# Nanobody design against bacterial methylmalonyl-CoA epimerase

Target, methylmalonyl-CoA epimerase: MIKRVDHLGVAVPDLDGAVEVWRDVLGLELEGYETVADQGVRVAKLKAGDDIIELLEPMSADSPIAKFLGKRGAGMHHLCLEVDDLESTLARFKERGLALIDEVPRIGAGGHRIAFVHPRSTGGVLVELSELAS

Starting nanobody, numbered sequentially along the chain: EVQLQASGGGFVQPGGSLRLSCAASGADDDDGRVGWFRQAPGKEREFVSAIYDFPIAVHYYADSVKGRFTISRDNSKNTVYLQMNSLRAEDTATYYCAWTEGFSPGKDWEYWGQGTQVTVSS

Structure prediction before any mutation:
């Protein structure tokens, strides 16, 4: 069962420039930076109250974020939803015919169990499912 | 129409390296995966590696090649590479690249390139 929105990922070509807008103009609180090596991205995490916005900068032209920027421009890359049981959620989604990028959980950034739903099934939004820590 | 061209095979000594290339045309990157398979004489074709790199990166490896082979993509050339390091005699096979469209539940790979021979021998 989906419990809440965990975070929103936003693809940007220049992380420092984007942080100036989101933190200094929009007023979000910068929590810190992170590198996600398997995706080739540098991440800035910003809080709006309890909610997280992740700004995603490609570290190289080979990053899927660089490809996203070239095809779609800067903008929303993915929505992450927290679930209580990832295996049962994926099984139900598969039974209902959703296009799953990950049919079984894998380990994502920070060691959380995750899986992605292809944007073809959700009207163009890449959905990440992240399991609650037990 | 999807067209695939595999290249880069050759003769190499054990412990050596080769890089295979799979040039794809007519494939929609947003909806598909590129994979590498191999077939030794008298054996069934087996999965080696696959890449899905939009909108996120997912790389797959058979256990027998994990840590030795690396799959990658050059977006500017629309080419998928398989870097094969620490080659062993049992890696000798004809290597094929393949493409499958979409994320349908089916497992069949739809389009296949011609094979490129990799021979690892002293």
């Amino acid at each position: 069962m989906i419990k809440r929105v965990d975070h929103l990922g936003v693809a940007v070509p220049d992380l420092d420039g984007a942080v100036e807008v989101w933190r200094d103009v929009l007023g979000l609180e910068l929590e810190g930076y992170e590198t996600v090596a398997d995706q080739g991205v540098r991440v800035a995490k910003l809080k709006a109250g309890d909610d997280i916005i992740e700004l995603l900068e490609p570290m190289s032209a080979d990053s899927p974020i660089a490809k996203f920027l070239g095809k779609r421009g800067a903008g929303m890359h993915h929505l992450c939803l927290e679930v209580d049981d990832l295996e049962s959620t994926l099984a139900r989604f598969k039974e209902r015919g959703l296009a799953l990028i990950d049919e079984v959980p894998r380990i994502g950034a920070g060691g959380h169990r995750i899986a992605f739903v292809h944007p073809r099934s959700t009207g163009g939004v890449l959905v990440e499912l992240s399991e609650l820590a037990s | 129409e999807v067209q695939l061209q595999a290249s880069g095979g050759g003769f190499v000594q054990p412990g050596g390296s080769l890089r295979l290339s799979c040039a794809a045309s007519g494939a929609d990157d947003d909806d598909g995966r590129v994979g590498w398979f191999r077939q030794a004489p008298g054996k069934e074709r087996e999965f080696v590696s696959a890449i899905y790199d939009f909108p996120i990166a997912v790389h797959y490896y058979a256990d027998s090649v994990k840590g030795r082979f690396t799959i990658s993509r050059d977006n500017s050339k629309n080419t998928v590479y398989l870097q094969m390091n620490s080659l062993r005699a049992e890696d000798t096979a004809t290597y094929y690249c393949a493409w499958t469209e979409g994320f349908s539940p089916g497992k069949d790979w739809e389009y296949w390139g011609q094979g490129t021979q990799v021979t690892v021998s002293s």

All structures and binding effects described here came from computational prediction, not from laboratory measurement.

## The CDR loops and the surfaces they met

The first design carried Tyr52Asp and Ile56Val in CDR2; predicted binding was diminished. The binder's Tyr52 had lain against target Ile101 and His118, hydrogen-bonding to the histidine, while its Ile56 met target Ile101 and Phe116. The variant could not be placed reliably. Both changes removed nonpolar surface from a largely hydrophobic patch, a plausible cause, and the starting sequence remained the baseline.

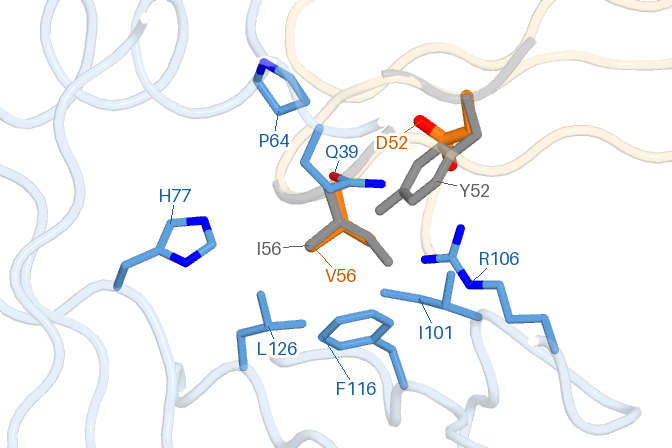
Tyr52Asp and Ile56Val near target Ile101 and Phe116, with old side chains gray, new ones orange and target residues blue. The close-ups each come from a single predicted structure, whose polar contacts are dashed; only those that persist from model to model count as bonds in the text.

Binding with Phe54Leu and Phe103Tyr was predicted to worsen. In the binder, Phe54 had rested on target Lys67, Phe68 and Lys71, and Phe103 of CDR3 on target Ala99, Leu100, Ile101 and His118. No dependable pose emerged. The added hydroxyl may have suited that mostly nonpolar patch poorly, but the two changes could not be separated.

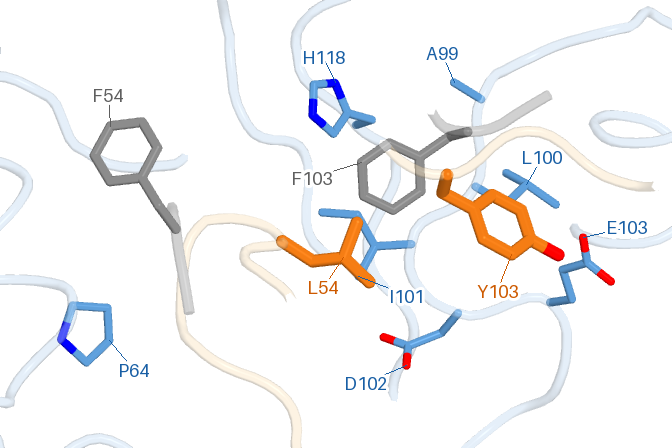
Phe54Leu and Phe103Tyr laid onto the earlier design's pose, near target Pro64, Ala99, Leu100 and Ile101.

The expected effect of Asp29Phe with Phe103Leu on affinity was detrimental. Asp29 in CDR1 had formed a salt bridge with target Lys67, which phenylalanine cannot do, and leucine offered less surface than the ring at binder position 103. Either loss could have mattered, since the complex was too uncertain to interpret.

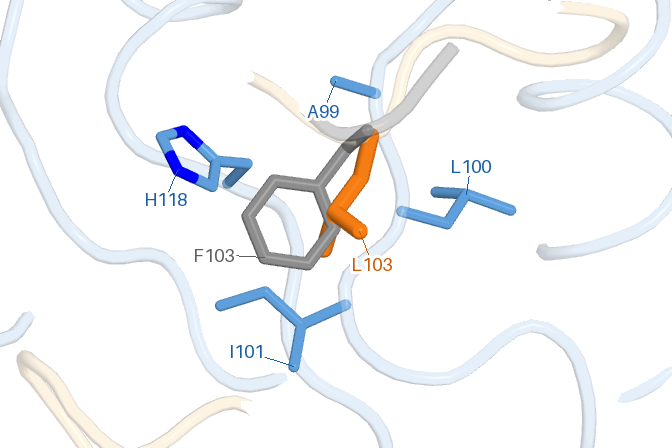
Phe103Leu beside target Ala99, Leu100, Ile101 and His118.

As far as predicted binding went, Asp30Glu with Phe54Met was unfavorable. The binder's Asp30 had made a salt bridge to target Lys71 and a backbone hydrogen bond to target His118. Glutamate kept the charge but lengthened its reach, while methionine replaced a rigid ring with a flexible chain. No trustworthy pose showed which mattered.

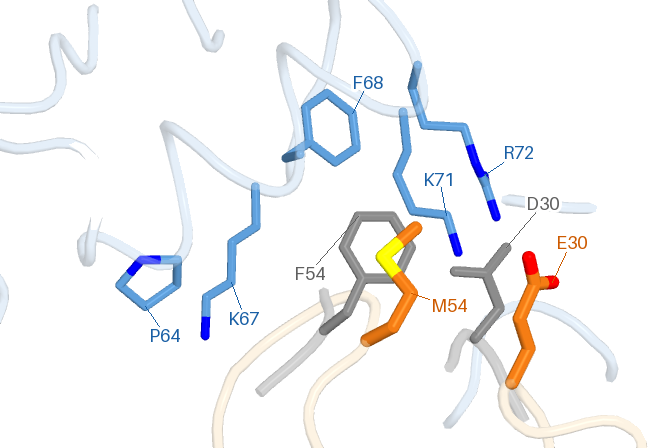
Asp30Glu and Phe54Met, with target Lys67, Phe68 and Lys71.

## CDR2 along the target's Lys67 helix

If tested, Phe54Tyr with Glu101Arg should come out ahead of the baseline. The binder's Tyr54 kept the contacts with target Lys67, Phe68 and Lys71, a setting where a ring can lie along lysine carbons with its hydroxyl near their charged tips. Binder position 101, in CDR3, had no stable contact before or after, and Asp29 lost its salt bridge to target Lys67. The contacts did not explain the gain, but this design became the baseline.

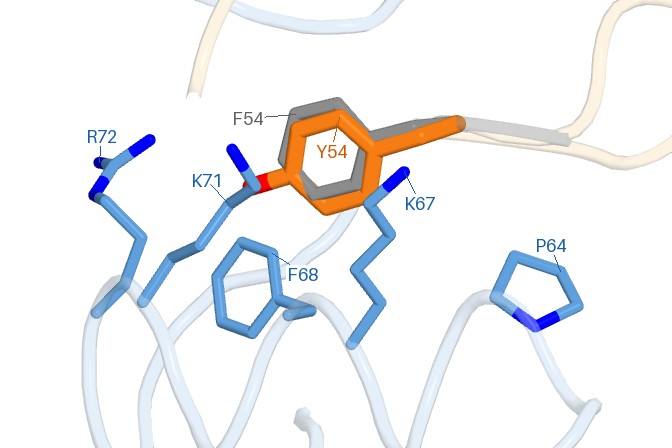
Phe54Tyr beside target Lys67, Phe68 and Lys71.

The next design carried Asp53Gln and Tyr54Thr; predicted binding was greatly diminished, and no credible pose remained. Glutamine gave up the charge behind binder Asp53's salt bridge to target Lys67. Threonine was probably too small to cover the helix as tyrosine had.

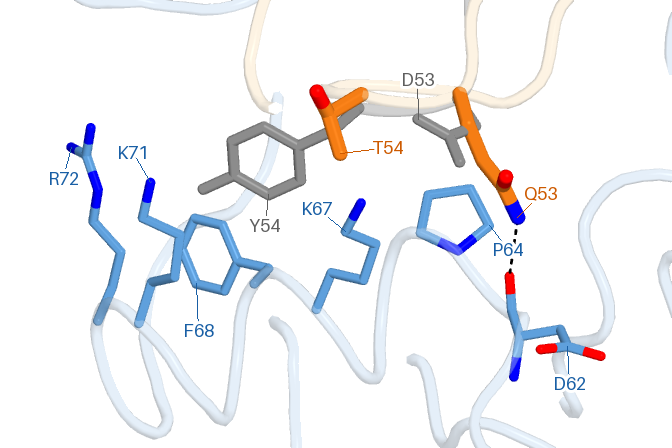
Asp53Gln and Tyr54Thr near target Pro64, Lys67, Phe68 and Lys71.

Binding with Tyr54Phe and Gly102Met was expected to worsen. The restored phenylalanine met the same helix residues. In CDR3, Gly102 had only grazed target Arg120, whereas methionine lay against target His118, and the binder's Phe103 traded target Ile101 for Arg120. Binder Asn75 also gained a hydrogen bond to the backbone of target Asp62. The missing hydroxyl or the disturbed CDR3 packing may have outweighed these additions.

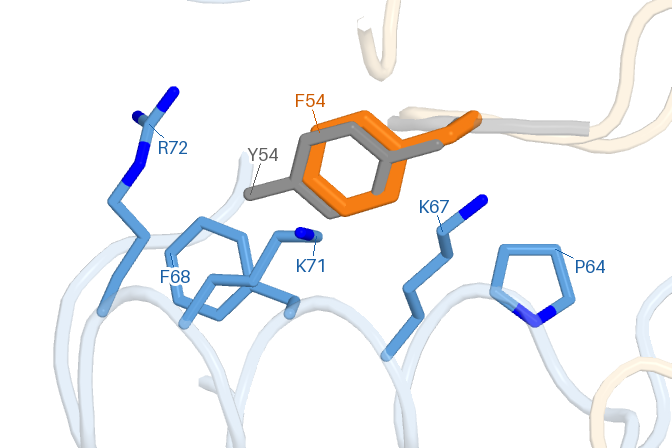
Tyr54Phe beside target Lys67, Phe68 and Lys71.

No effect on affinity was expected from Ala57Ser with Gly102Ala. The binder's Ser57 retained alanine's backbone hydrogen bond to target Gln39 and its contact with target Pro64, consistent with either small side chain fitting. Binder Ala102 made no lasting contact, where glycine had made little. The baseline stayed.

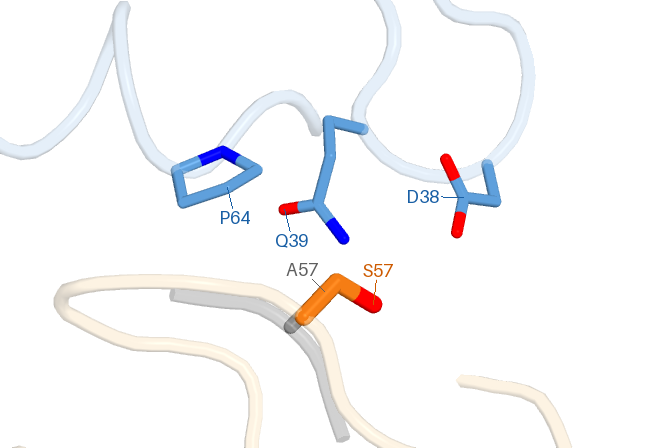
Ala57Ser near target Asp38, Gln39 and Pro64.

For predicted binding, Tyr54Leu with Pro55Val was roughly neutral. The binder's Leu54 only brushed the helix. Its Val55 kept proline's backbone hydrogen bond to target His77 and contact with Leu126, but lost target Pro119. New backbone hydrogen bonds, from binder Asp31 and Arg101 to target Arg120 and from binder Asp53 to target Lys67, may have compensated. A ring at position 54 was thus not indispensable, though neither change was kept.

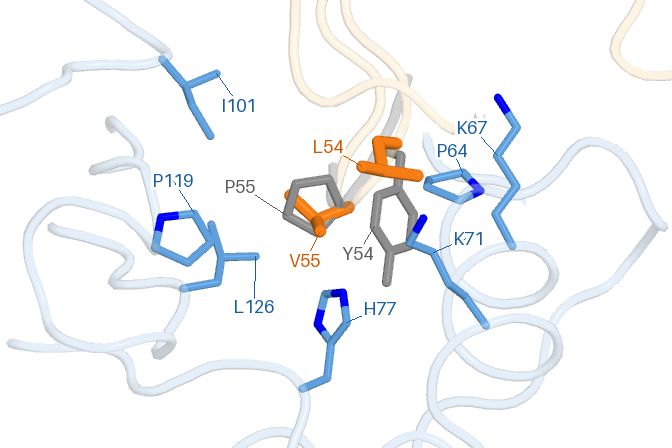
Tyr54Leu and Pro55Val among target Lys67, Lys71, His77, Pro119 and Leu126.

On testing, Asp53Phe alone should finish ahead of the baseline. It exchanged the salt bridge to target Lys67 for packing across target Asp62, Ser63, Pro64 and Lys67. Binder Val58 also reached target Arg106, and binder Asn75 engaged target Ala61 and Asp62, while hydrogen bonds from binder Asp31 and Tyr60 disappeared. Covering the start of the helix was apparently worth more than an ion pair, which competes with water at a surface. This became the baseline.

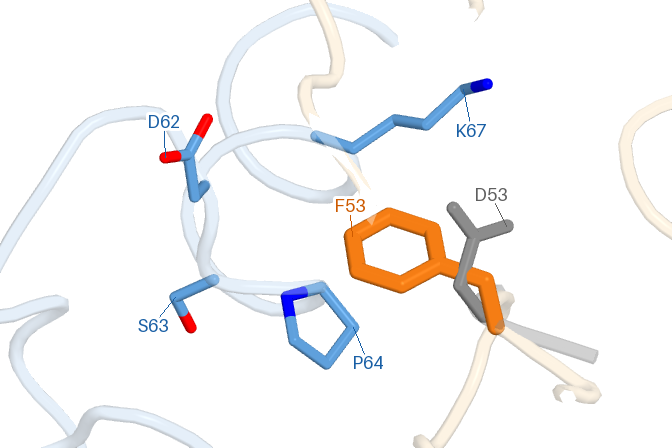
Asp53Phe against target Asp62, Ser63, Pro64 and Lys67.

Another design carried Phe53Tyr and Ile56Phe; modelled binding was diminished. The binder's Tyr53 kept its packing and added hydrogen bonds to the backbone of target Asp62 and Ser63. At binder position 56, the larger ring retained target Gln39 and Phe116 but left Ile101 for His77 and Leu126. Binder Asn75 lost contacts with target Ala61 and Asp62. The added bulk may have shifted the fit, so extra hydrogen bonds did not guarantee a gain.

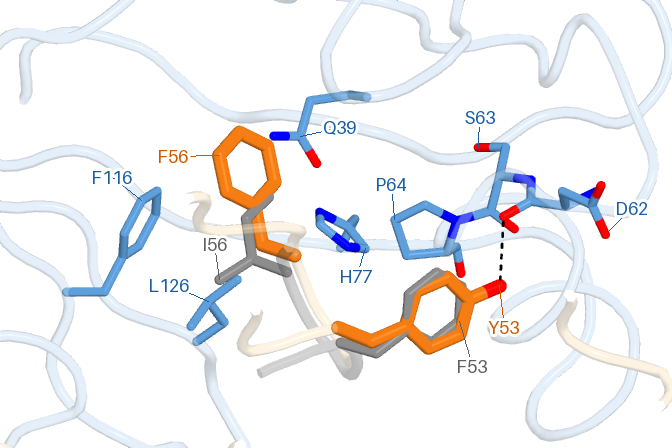
Phe53Tyr and Ile56Phe with target Gln39, Asp62, Ser63, His77 and Phe116.

## CDR1, CDR2 and the target's basic residues

Binding with Asp31Glu and Tyr54Lys was predicted to worsen sharply, with no reliable placement. In this baseline, binder Asp31 made only glancing contact with target His118 and Arg120. Lysine at binder position 54 brought positive charge toward target Lys67 and Lys71, making repulsion a plausible, though unisolated, cause.

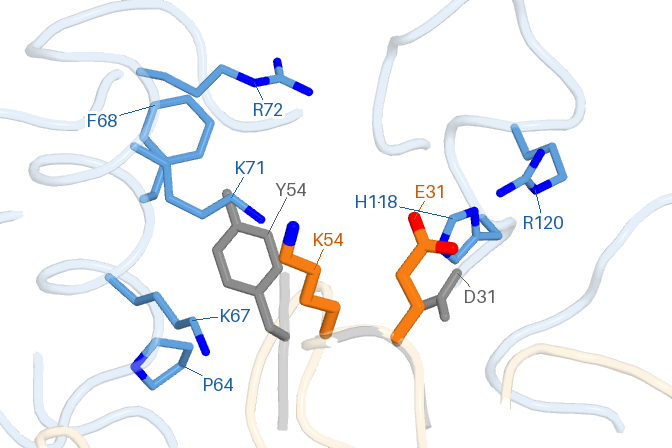
Asp31Glu and Tyr54Lys laid onto the earlier design's pose, near target Lys67, Lys71, His118 and Arg120.

The computed effect of Asp31Trp with Tyr54Gln on affinity was strongly detrimental, and the pose was again unresolved. Tryptophan replaced a small acid near target Arg120 with a bulky ring. Glutamine, though uncharged, probably lacked the nonpolar surface to replace tyrosine against target Phe68.

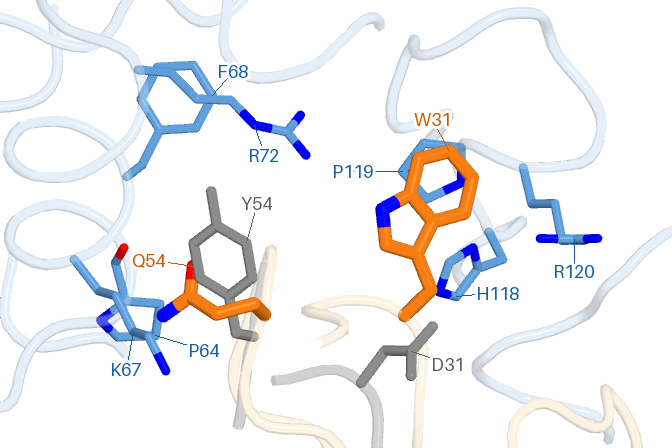
Asp31Trp and Tyr54Gln near target Lys67, Phe68, His118 and Arg120.

## The target's surface from Ala99 to Arg120

In terms of predicted binding, Pro55Ser with Phe103His was detrimental. The binder's Ser55 kept the backbone hydrogen bond to target His77 and lay against it, but lost target Pro119 and Leu126. Its His103 retained target Ala99 and Arg120 but lost Leu100 and His118. Contacts elsewhere shifted both ways, with binder Tyr54 leaving target Phe68. Both replacements were more polar and probably covered these surfaces less well.

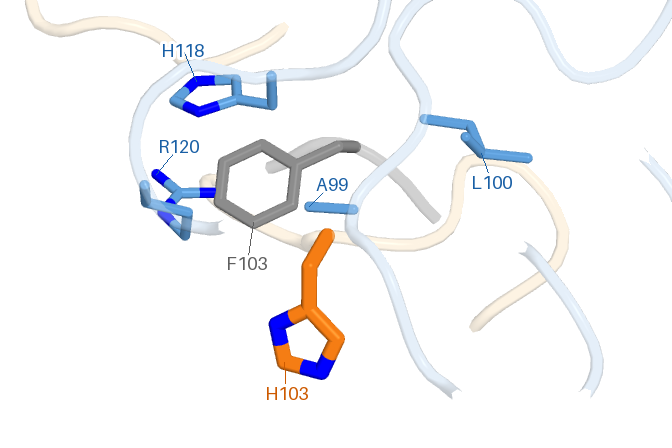
Phe103His beside target Ala99, Leu100, His118 and Arg120.

If tested, Arg33Leu with Val58His should rank ahead of the baseline. Binder Arg33 had hydrogen-bonded to the backbone of target Ile101, whereas leucine made no persistent contact. Binder Val58 had simply rested on target Arg106. Histidine, which can both donate and accept hydrogen bonds, bonded to target Asp102 and Arg106 and packed against them and Phe116. Binder Tyr60 also bonded to target Arg106, while binder Ile56 left target Ile101 and Asn75 lost hydrogen bonds. The new polar network was a plausible source of the gain, although neither change was tried alone. Both were kept.

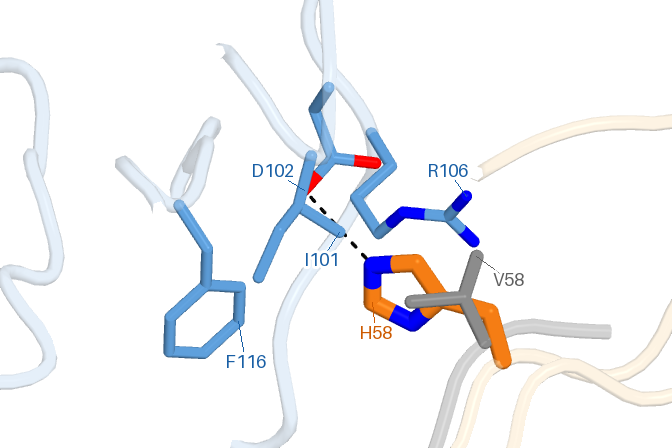
Val58His among target Ile101, Asp102, Arg106 and Phe116.

## What the target asked of a binder

The best design combined Arg33Leu, Asp53Phe, Phe54Tyr, Val58His and Glu101Arg. Its predicted binding was far better than the starting nanobody's, with moderate confidence in the modelled interface.

Final sequence: EVQLQASGGGFVQPGGSLRLSCAASGADDDDGLVGWFRQAPGKEREFVSAIYFYPIAHHYYADSVKGRFTISRDNSKNTVYLQMNSLRAEDTATYYCAWTRGFSPGKDWEYWGQGTQVTVSS

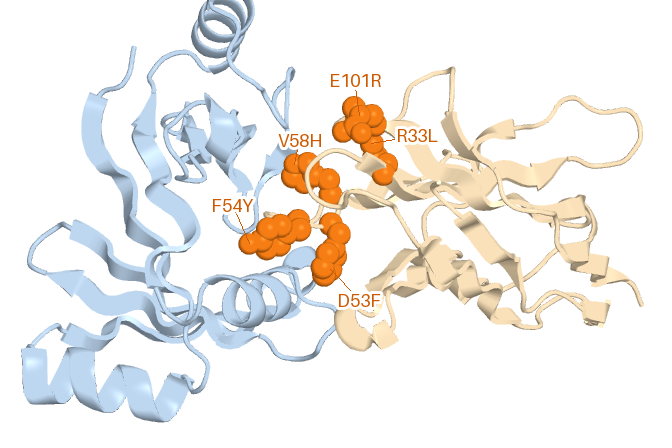
The final complex, with the target pale blue, the binder pale orange and side chains differing from the start as orange spheres.

The predictions favored an interface led by CDR2. Binder Phe53, the only change isolated, covered the target from Asp62 to Lys67, and Tyr54 lay along the same helix. The binder's nonpolar Pro55 and Ile56, small residue 57 and hydrogen-bonding His58 extended the contact toward target Leu126, Phe116, Gln39 and Arg106. Binder Tyr52 and Phe103 covered the patch around target Ile101, while aspartates 29 to 31 paired with target Lys67, Lys71 and Arg120.

On evidence from paired changes, the predictions argued against threonine, glutamine or lysine at binder position 54, replacing Phe103, shrinking Tyr52 and altering the size of Ile56. Overall, they favored rings on the helix, nonpolar cover near target Ile101 and hydrogen-bonding partners for target Asp102 and Arg106.